The starting binder covers a largely hydrophobic surface, fringed with charges, on a PsbP C-terminal domain-containing protein from core chlorophytes. The patch takes in several loops, short helical turns and part of the target's N-terminal stretch. Every structure and binding outcome here is computed, not measured.

Target: MLSAAAVLLATATQQQGVRAQEEPPVIDAAATPQLQPPPPPPPPPAPAGVPMKSLSDDILAYTFEYPTATASGKQLPMVLSRRPERYSSAAPLTADARQRIVCELADLMDSVTVSLTVGPPSAFLAKSSPDQWNARQVAEQVLIDRSTGRMTTGQRVSLNSVEEASVQRGEDGTLYFFFEHVAQGSPTMRTIARETYRHALAVTAVRPGENGTPFLYTLNMSCPQDLWEDAQGGFARGVASFKLLQPGPNYVAPDKQPWRFF

Starting design, an 88-residue helical minibinder: MKKTKEEIKEILEKAREKFKGDFDPEELAKFLAENFPGPEYAPFLAFLLDPENLEFYKNLVEAAREAGYSDEEIANKFLEAIEFVLLQ

Folding the sequences together gives this model.
């Protein structure tokens, strides 16, 4: 499972290359994706004061918060396994090689993962302007492109299921596509089987690259289903906090060659 | 030679007993290197023994300790992940 093998698999890079597998978790998350303008809704059911930490990156120009405890007060010992300032031309790709995994945090003990991927839209999405994209279709296409999407989209067994999806436009005009998803991997052992049934909240932000192609920045926060009720509030605050920042002097557009980050 | 499932589980049970106190992921990696000789496991061991990965594992252990997990709980979690990888 991702988090059980999190030490090996939480680098997300290996979600595909070395371990070949797996993953992912339902449809009744409390998150309430909205088709309305900002920011009325994913304000969470979580009690005020769920502890959060901030992470910012000036190379790809984004910021988000992630929870360090759950609503019940359970500590989430999150450890950063990859960050953009160490990003190189060898940055890991998702299973279908279309998205780069540029940030990962993991809590090994609770099998909680937070990741950010960046890549171009699927061929399906690329046929139209982002202003015309349907939020559920964005979610489905992003999940196909993510770690185990190829294996799940060719087979309906153990598929990602998009539970809710919405779109919001930020103050600067940036589109943010929010979605909730559940994934079920194939259980092989008692503990690992529990960790392969996962529930997640995600948000995909869209910003054109240097050549004008819209690039998708997807923040995903995932946990085992049995932790979902306790974790969902922090995830909701996390995905709501996600912003693409105005590019600064260190910004490198995602369609530049990766190794120029050196 | 590739080990049977039973042989793998036996080695991992020995590791569980050895590392239930004062868990050190580098010592676990060395134990595994001694018990899984041969080319079949070389890529797995090279990954475990990579200094950058060992630093990450040490950070995971420290974070889990700060959150109140015992060394036995942490070691068991690492061994569950290792077992999953080895039985693939």
């Amino acid at each position: 499972m991702l988090s059980a093998a999190a030490v090996l698999l939480a680098t997300a890079t290996q979600q595909q290359g070395v371990r070949a597998q797996e993953e992912p978790p339902v449809i009744d998350a409390a998150a309430t994706p909205q088709l309305q303008p900002p920011p009325p809704p994913p304000p969470p059911p979580a009690p005020a004061g769920v502890p959060m930490k901030s992470l910012s990156d000036d190379i790809l120009a984004y910021t988000f918060e992630y929870p360090t405890a759950t609503a019940s007060g359970k500590q989430l010992p999150m450890v950063l396994s990859r960050r953009p300032e160490r990003y190189s031309s060898a940055a890991p790709l998702t299973a279908d090689a279309r998205q780069r995994i540029v940030c990962e945090l993991a809590d090994l003990m609770d099998s909680v993962t937070v990741s950010l991927t960046v890549g171009p839209p699927s061929a399906f999405l690329a046929k139209s302007s982002p202003d015309q994209w349907n939020a559920r279709q964005v979610a489905e296409q992003v999940l196909i492109d993510r770690s185990t999407g190829r294996m799940t989209t060719g087979q309906r067994v153990s598929l990602n299921s998009v539970e809710e999806a919405s779109v919001q436009r930020g103050e600067d005009g940036t589109l943010y596509f929010f979605f909730e998803h559940v994934a079920q991997g194939s259980p092989t052992m008692r503990t690992i089987a529990r960790e392969t049934y996962r529930h997640a909240l995600a948000v995909t932000a869209v910003r054109p690259g240097e050549n004008g192609t819209p690039f998708l920045y997807t923040l995903n926060m995932s946990c085992p289903q049995d932790l979902w009720e306790d974790a969902q509030g922090g995830f909701a605050r996390g995905v709501a906090s996600f912003k693409l920042l105005q590019p600064g002097p260190n910004y490198v557009a995602p369609d530049k060659q990766p190794w120029r980050f050196f | 030679m590739k080990k049977t499932k039973e042989e793998i589980k036996e080695i991992l049970e020995k590791a569980r007993e050895k590392f239930k106190g004062d868990f050190d992921p580098e010592e676990l990696a060395k134990f595994l290197a001694e018990n899984f000789p041969g080319p079949e496991y070389a890529p797995f061991l090279a990954f475990l023994l990579d200094p950058e990965n060992l630093e990450f594992y040490k950070n995971l252990v420290e974070a889990a300790r700060e959150a109140g997990y015992s060394d036995e709980e942490i070691a068991n979690k690492f061994l569950e992940a290792i077992e999953f990888v080895l039985l693939q």

Each variant edits the template, the best binder so far, and is compared with it.

## Variant 1

Problem: What follows from editing Phe56 to Trp in helix 4, with Glu73 to Ala and Lys77 to Phe in helix 5?

Solution: The modelled interface deteriorates sharply, leaving no reliable pose. Phe56 rested on target Val79 and Ser81, while Glu73 only grazed the target. Lys77 lay against target Leu108 and Met109 and formed a salt bridge with Glu195, which phenylalanine cannot replace.

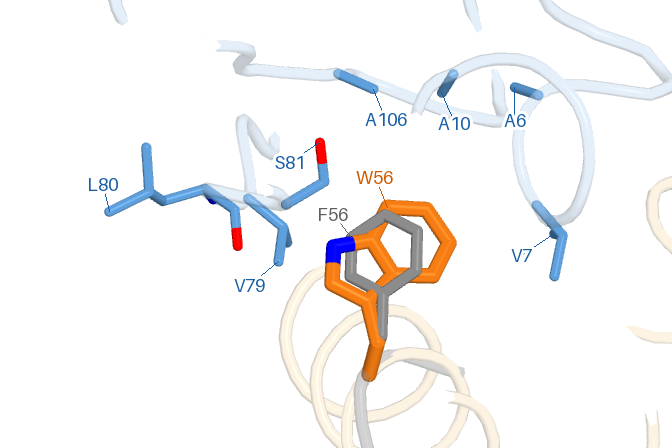
Phe56 to Trp near target Val79 and Ser81, with the old side chain gray, the new orange and target residues blue. Throughout, dashed lines are the polar contacts of just the one model drawn; the text counts only contacts that most of the models share.

## Variant 2

Problem: How does Ala63 to Asp, in helix 4, fare alone?

Solution: The modelled interface deteriorates severely, and the binder's placement becomes uncertain. Alanine fitted against target Pro77, a nonpolar ring that probably makes a poor neighbour for a carboxylate.

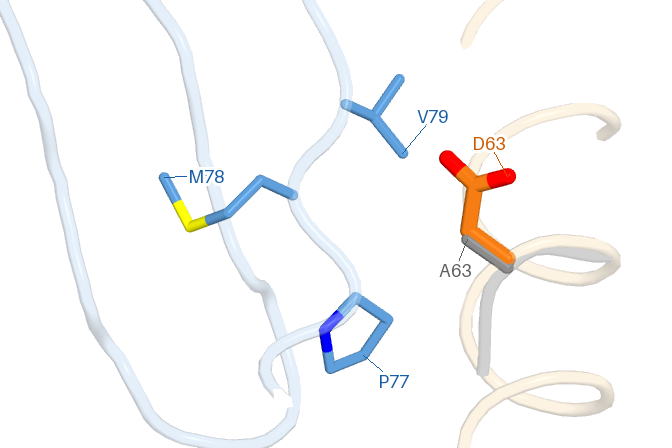
Ala63 to Asp beside target Pro77, Met78 and Val79.

## Variant 3

Problem: What about Pro43 to Lys in helix 3, with Lys77 to Leu and Phe84 to Lys?

Solution: Again the modelled interface deteriorates greatly, with no dependable pose. Pro43 had no lasting contact. Leucine cannot keep the salt bridge to target Glu195, and a charge replaces the ring that met target Met189; either could matter.

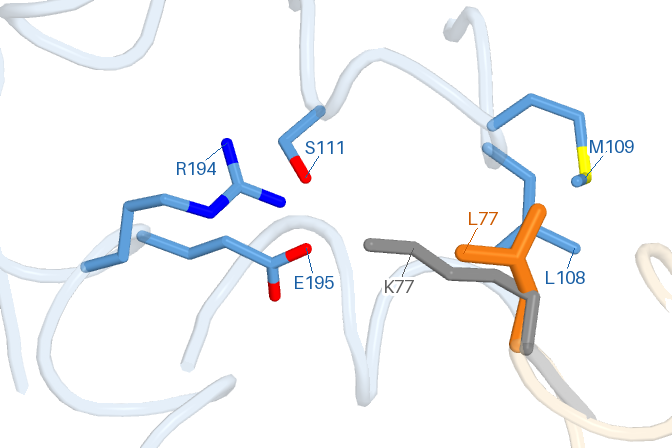
Lys77 to Leu near target Leu108, Met109 and Glu195.

## Variant 4

Problem: What does one added hydroxyl do, in Phe56 to Tyr?

Solution: The modelled interface improves, and this variant becomes the template. The ring keeps target Val79 and Ser81 and adds Leu9, while a shift in pose brings binder Ala81 against target Leu8. Tyrosine seems to preserve the aromatic fit while reaching slightly farther.

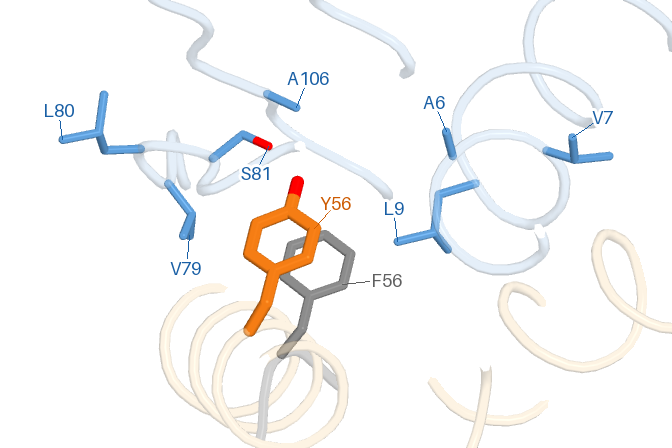
Phe56 to Tyr among target Leu9, Val79 and Ser81.

## Variant 5

Problem: How do Phe47 to Tyr, Ala64 to Gly and Lys77 to Tyr work together?

Solution: The modelled interface deteriorates steeply, and no trustworthy pose emerges. Phe47, in helix 3, touched target Ser3 and Ala4. Glycine removes a methyl group from target Met109 and may loosen helix 4, while position 77 again loses its charge.

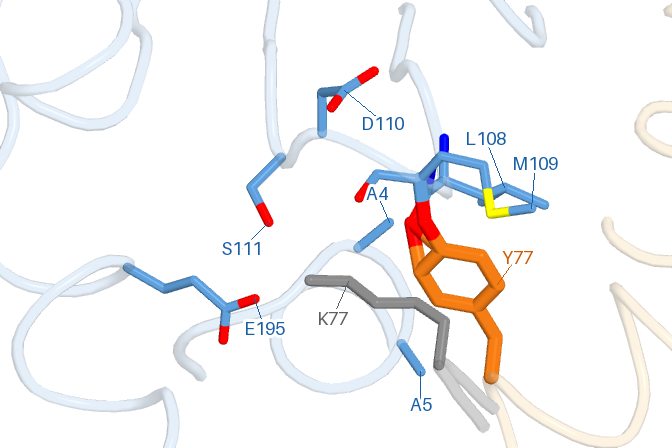
Lys77 to Tyr near target Leu108, Met109 and Glu195.

## Variant 6

Problem: What comes of Ala63 to Ile, Ala81 to Val and Phe84 to Lys?

Solution: The modelled interface deteriorates so far that the pose is unresolved. The alanines sat against target Pro77 and Leu8, respectively, where branched side chains may crowd the fit. Phe84 only brushed target Thr188.

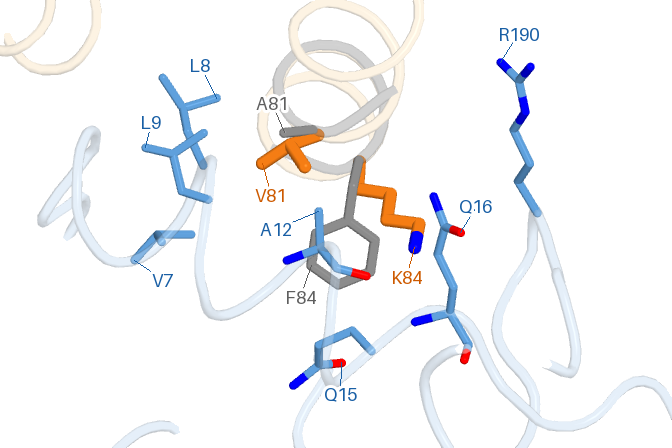
Ala81 to Val and Phe84 to Lys near target Leu8 and Arg190.

## Variant 7

Problem: What happens with larger aromatics: Phe44 to Trp, Leu60 to Trp and Ala63 to Tyr?

Solution: The modelled interface deteriorates heavily. In helix 4, Trp60 adds target Met109 and Tyr63 adds Met78 and Val79, while Trp44 finds no stable partner. The pose shifts, pulling binder Lys77 and Phe78 off target Leu108, and binder Ala81 off Leu8. The added bulk may prop helix 5 away.

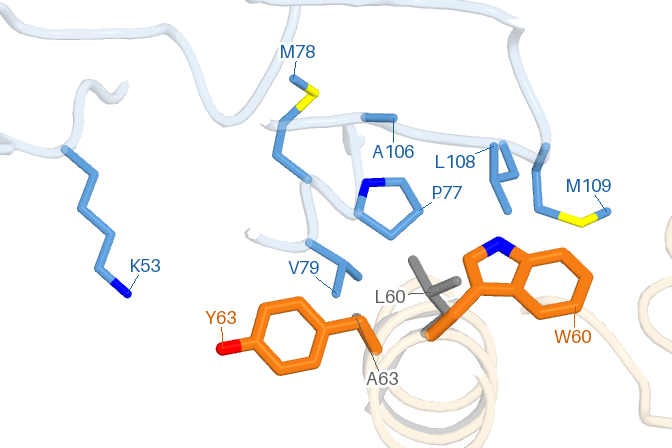
Leu60 to Trp and Ala63 to Tyr near target Pro77, Val79 and Leu108.

## Variant 8

Problem: What is the effect of Phe47 to Trp alone?

Solution: The modelled interface deteriorates. The larger ring keeps target Ser3 but loses Ala4, suggesting a poorer fit against the N-terminal stretch in this pose.

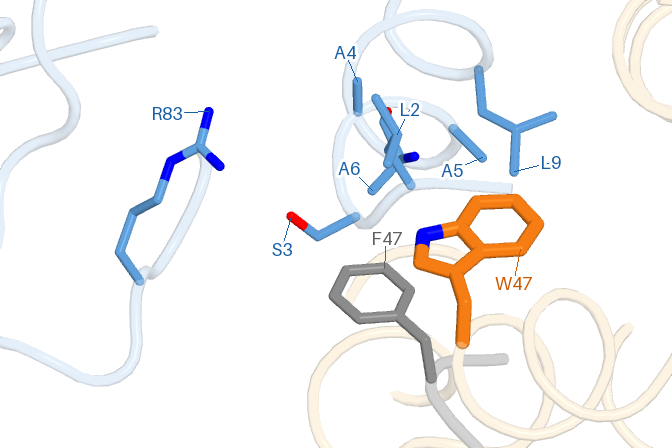
Phe47 to Trp beside target Ser3 and Ala4.

## Variant 9

Problem: What results from Tyr57 to Glu and Asn59 to Glu in helix 4, with Phe84 to Val?

Solution: The modelled interface improves in a different pose, and all three edits enter the template. Position 57 leaves target Ala5 and grazes Arg190. Position 59, which skimmed target Val79, now forms a salt bridge with Arg82, and Val84 settles on target Pro187. Acids plausibly suit these arginines, though no edit is isolated.

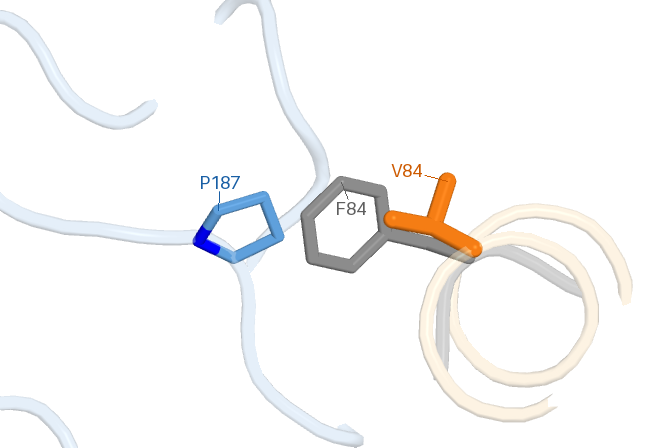
Phe84 to Val beside target Pro187.

## Variant 10

Problem: How does this template take Tyr56 to His, Ala67 to Gln and Lys77 to Leu?

Solution: The modelled interface deteriorates drastically, without a credible pose. In the template, Tyr56 hydrogen-bonds to the target backbone at Val79 and Ala106, which shorter histidine may not reach. Leucine forfeits Lys77's salt bridge and its bonds to the target backbone at Leu108 and Met109. Ala67 lay on target Pro77.

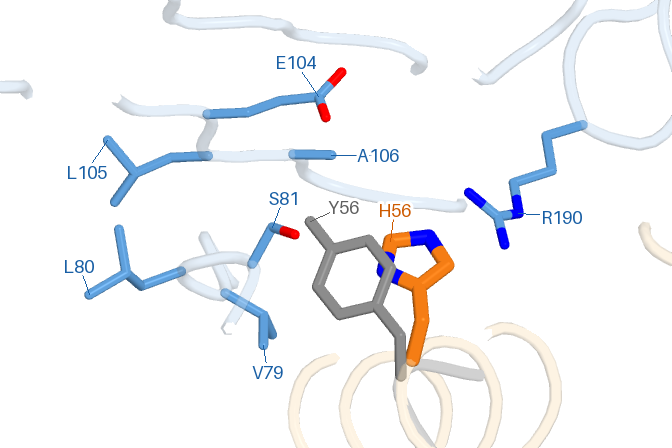
Tyr56 to His near target Val79, Ser81 and Ala106.

## Variant 11

Problem: Where do Glu52 to Val, Glu80 to Pro and Val84 to Trp lead?

Solution: The modelled interface deteriorates sharply, and the binder has no settled position. Two salt bridges become impossible, Glu52 with target Arg83 and Glu80 with target Arg194. Proline may also distort helix 5, and tryptophan may crowd target Pro187.

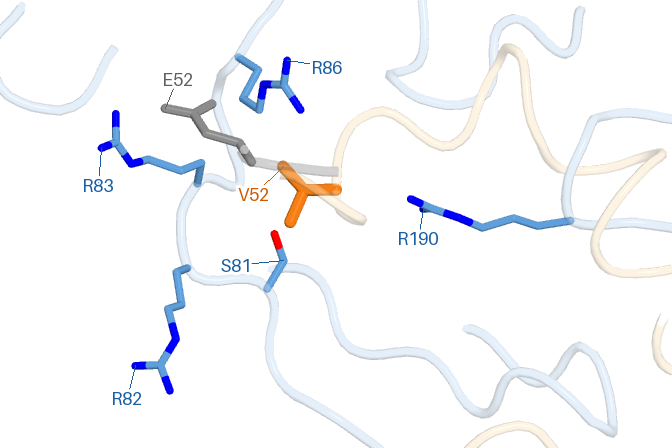
Glu52 to Val near target Arg83 and Arg86.

## Variant 12

Problem: What do Glu52 to Gln, Glu57 to Pro and Ala67 to Pro do in helix 4?

Solution: The modelled interface deteriorates. Neutral Gln52 lets go of target Arg83, Pro57 merely brushes target Leu8, and Pro67 adds target Gln75. The shifted pose gains contacts at target Leu108 and Met109, but binder Phe44 and Phe47 leave target Met189, and binder Asn53 loses its hydrogen bond to Arg190.

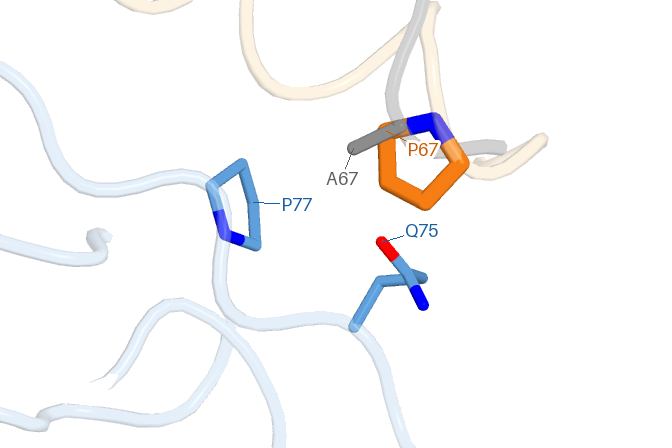
Ala67 to Pro beside target Gln75 and Pro77.

## Variant 13

Problem: Does Asn76 to Asp, in helix 5, matter?

Solution: The modelled interface is essentially unchanged, so the template stays. Neither side chain engages the target steadily, which probably explains the indifference.

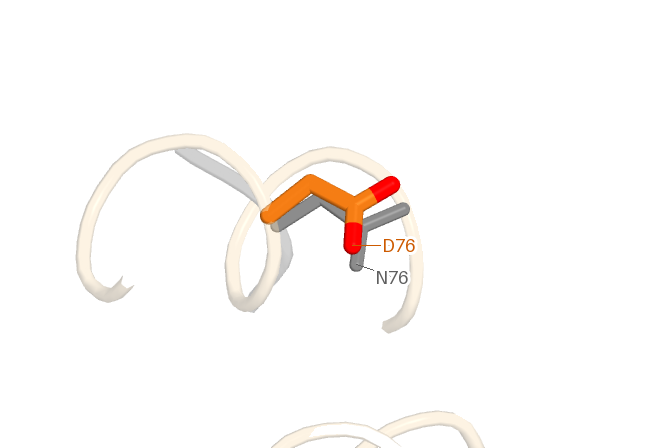
Asn76 to Asp, with no target residue close enough to draw.

## Variant 14

Problem: What about Asp50 to Met in a loop, with Glu57 to Asn and Phe78 to Met?

Solution: The modelled interface holds about level, and the edits are dropped. Position 50 remains without a partner, and Met78 covers target Leu108 as phenylalanine did. Asn57 hydrogen-bonds to target Arg190 and binder Ala64 meets target Met109, with no evident net benefit.

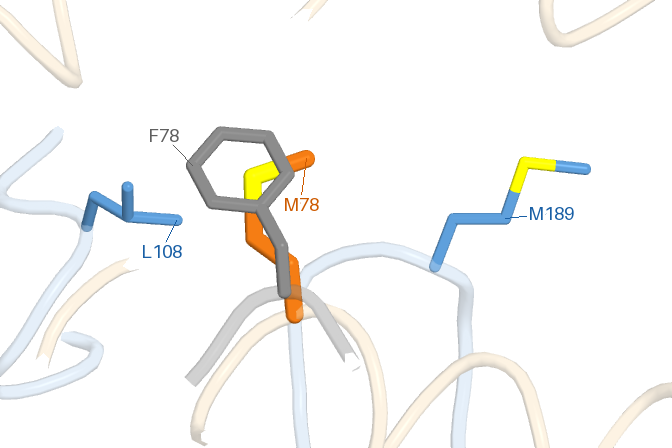
Phe78 to Met near target Leu108 and Met189.

## Variant 15

Problem: How do Phe47 to Gln, Lys77 to Gln and Glu80 to Ile combine?

Solution: The modelled interface deteriorates. Gln47 trades target Met189 for Leu2. Gln77 keeps a bond to the backbone of target Leu108, but the salt bridges to target Glu195 and Arg194 vanish. As the pose shifts, new packing elsewhere apparently fails to offset these losses and the hydrogen bonds lost at target Val79 and Arg190.

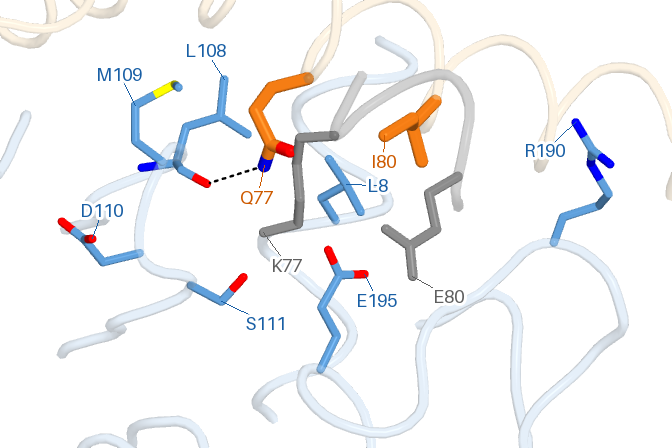
Lys77 to Gln and Glu80 to Ile near target Leu108, Arg190 and Glu195.

## Variant 16

Problem: What follows from Phe44 to His, Phe47 to Trp and Val84 to Asp?

Solution: The modelled interface improves, and all three edits are kept. Both rings stay on target Met189, now joined by binder Ile82. Asp84 keeps target Pro187 and hydrogen-bonds to the backbone of Ala193, while binder Ala81 gains target Arg190 and Ile192. Trp47 faces different surroundings than in Variant 8, but its own contribution is unknown.

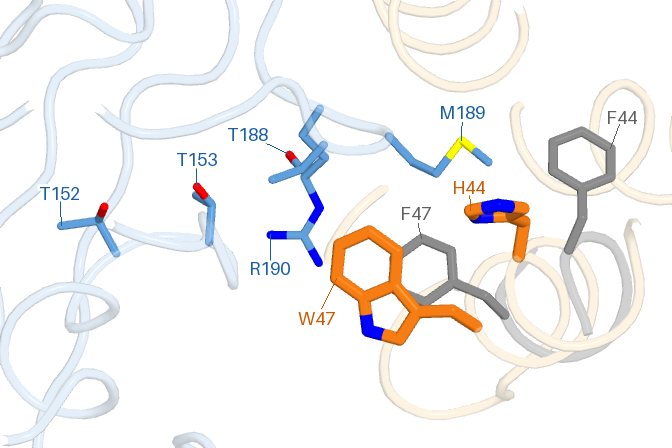
Phe47 to Trp and Phe44 to His near target Thr188, Met189 and Arg190.

## What the target wants

Variant 16 is the best overall, with a confidently predicted interface that improves greatly on the start. It carries His44, Trp47, Tyr56, Glu57, Glu59 and Asp84.

Final design: MKKTKEEIKEILEKAREKFKGDFDPEELAKFLAENFPGPEYAPHLAWLLDPENLEYEKELVEAAREAGYSDEEIANKFLEAIEDVLLQ

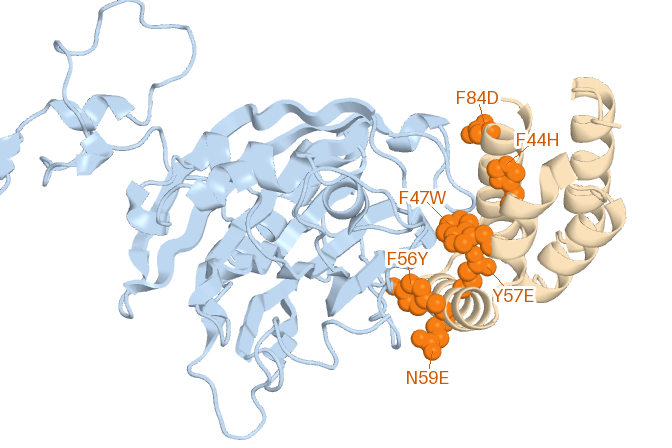
The final complex, with the target pale blue, the binder pale orange and side chains that differ from the start as orange spheres.

The predictions favor a hydrophobic centre, with binder Leu60, Ile74 and Phe78 over target Leu108 and Met109, and rings at 44 and 47 around target Met189. Tyrosine suits position 56, combining packing with hydrogen bonds to the target backbone.

At the rim, they favor complementary charges: glutamates at 52, 57, 59 and 80 face target Arg83, Arg190, Arg82 and Arg194, respectively, and Lys77 faces target Glu195. Aspartate at 84 adds a backbone hydrogen bond.

They disfavor aspartate at 63, where alanine fits target Pro77. Replacing Lys77, adding bulk at 60 or 63, and putting proline into helices 4 and 5 also look unwise, though these edits appear only in combination.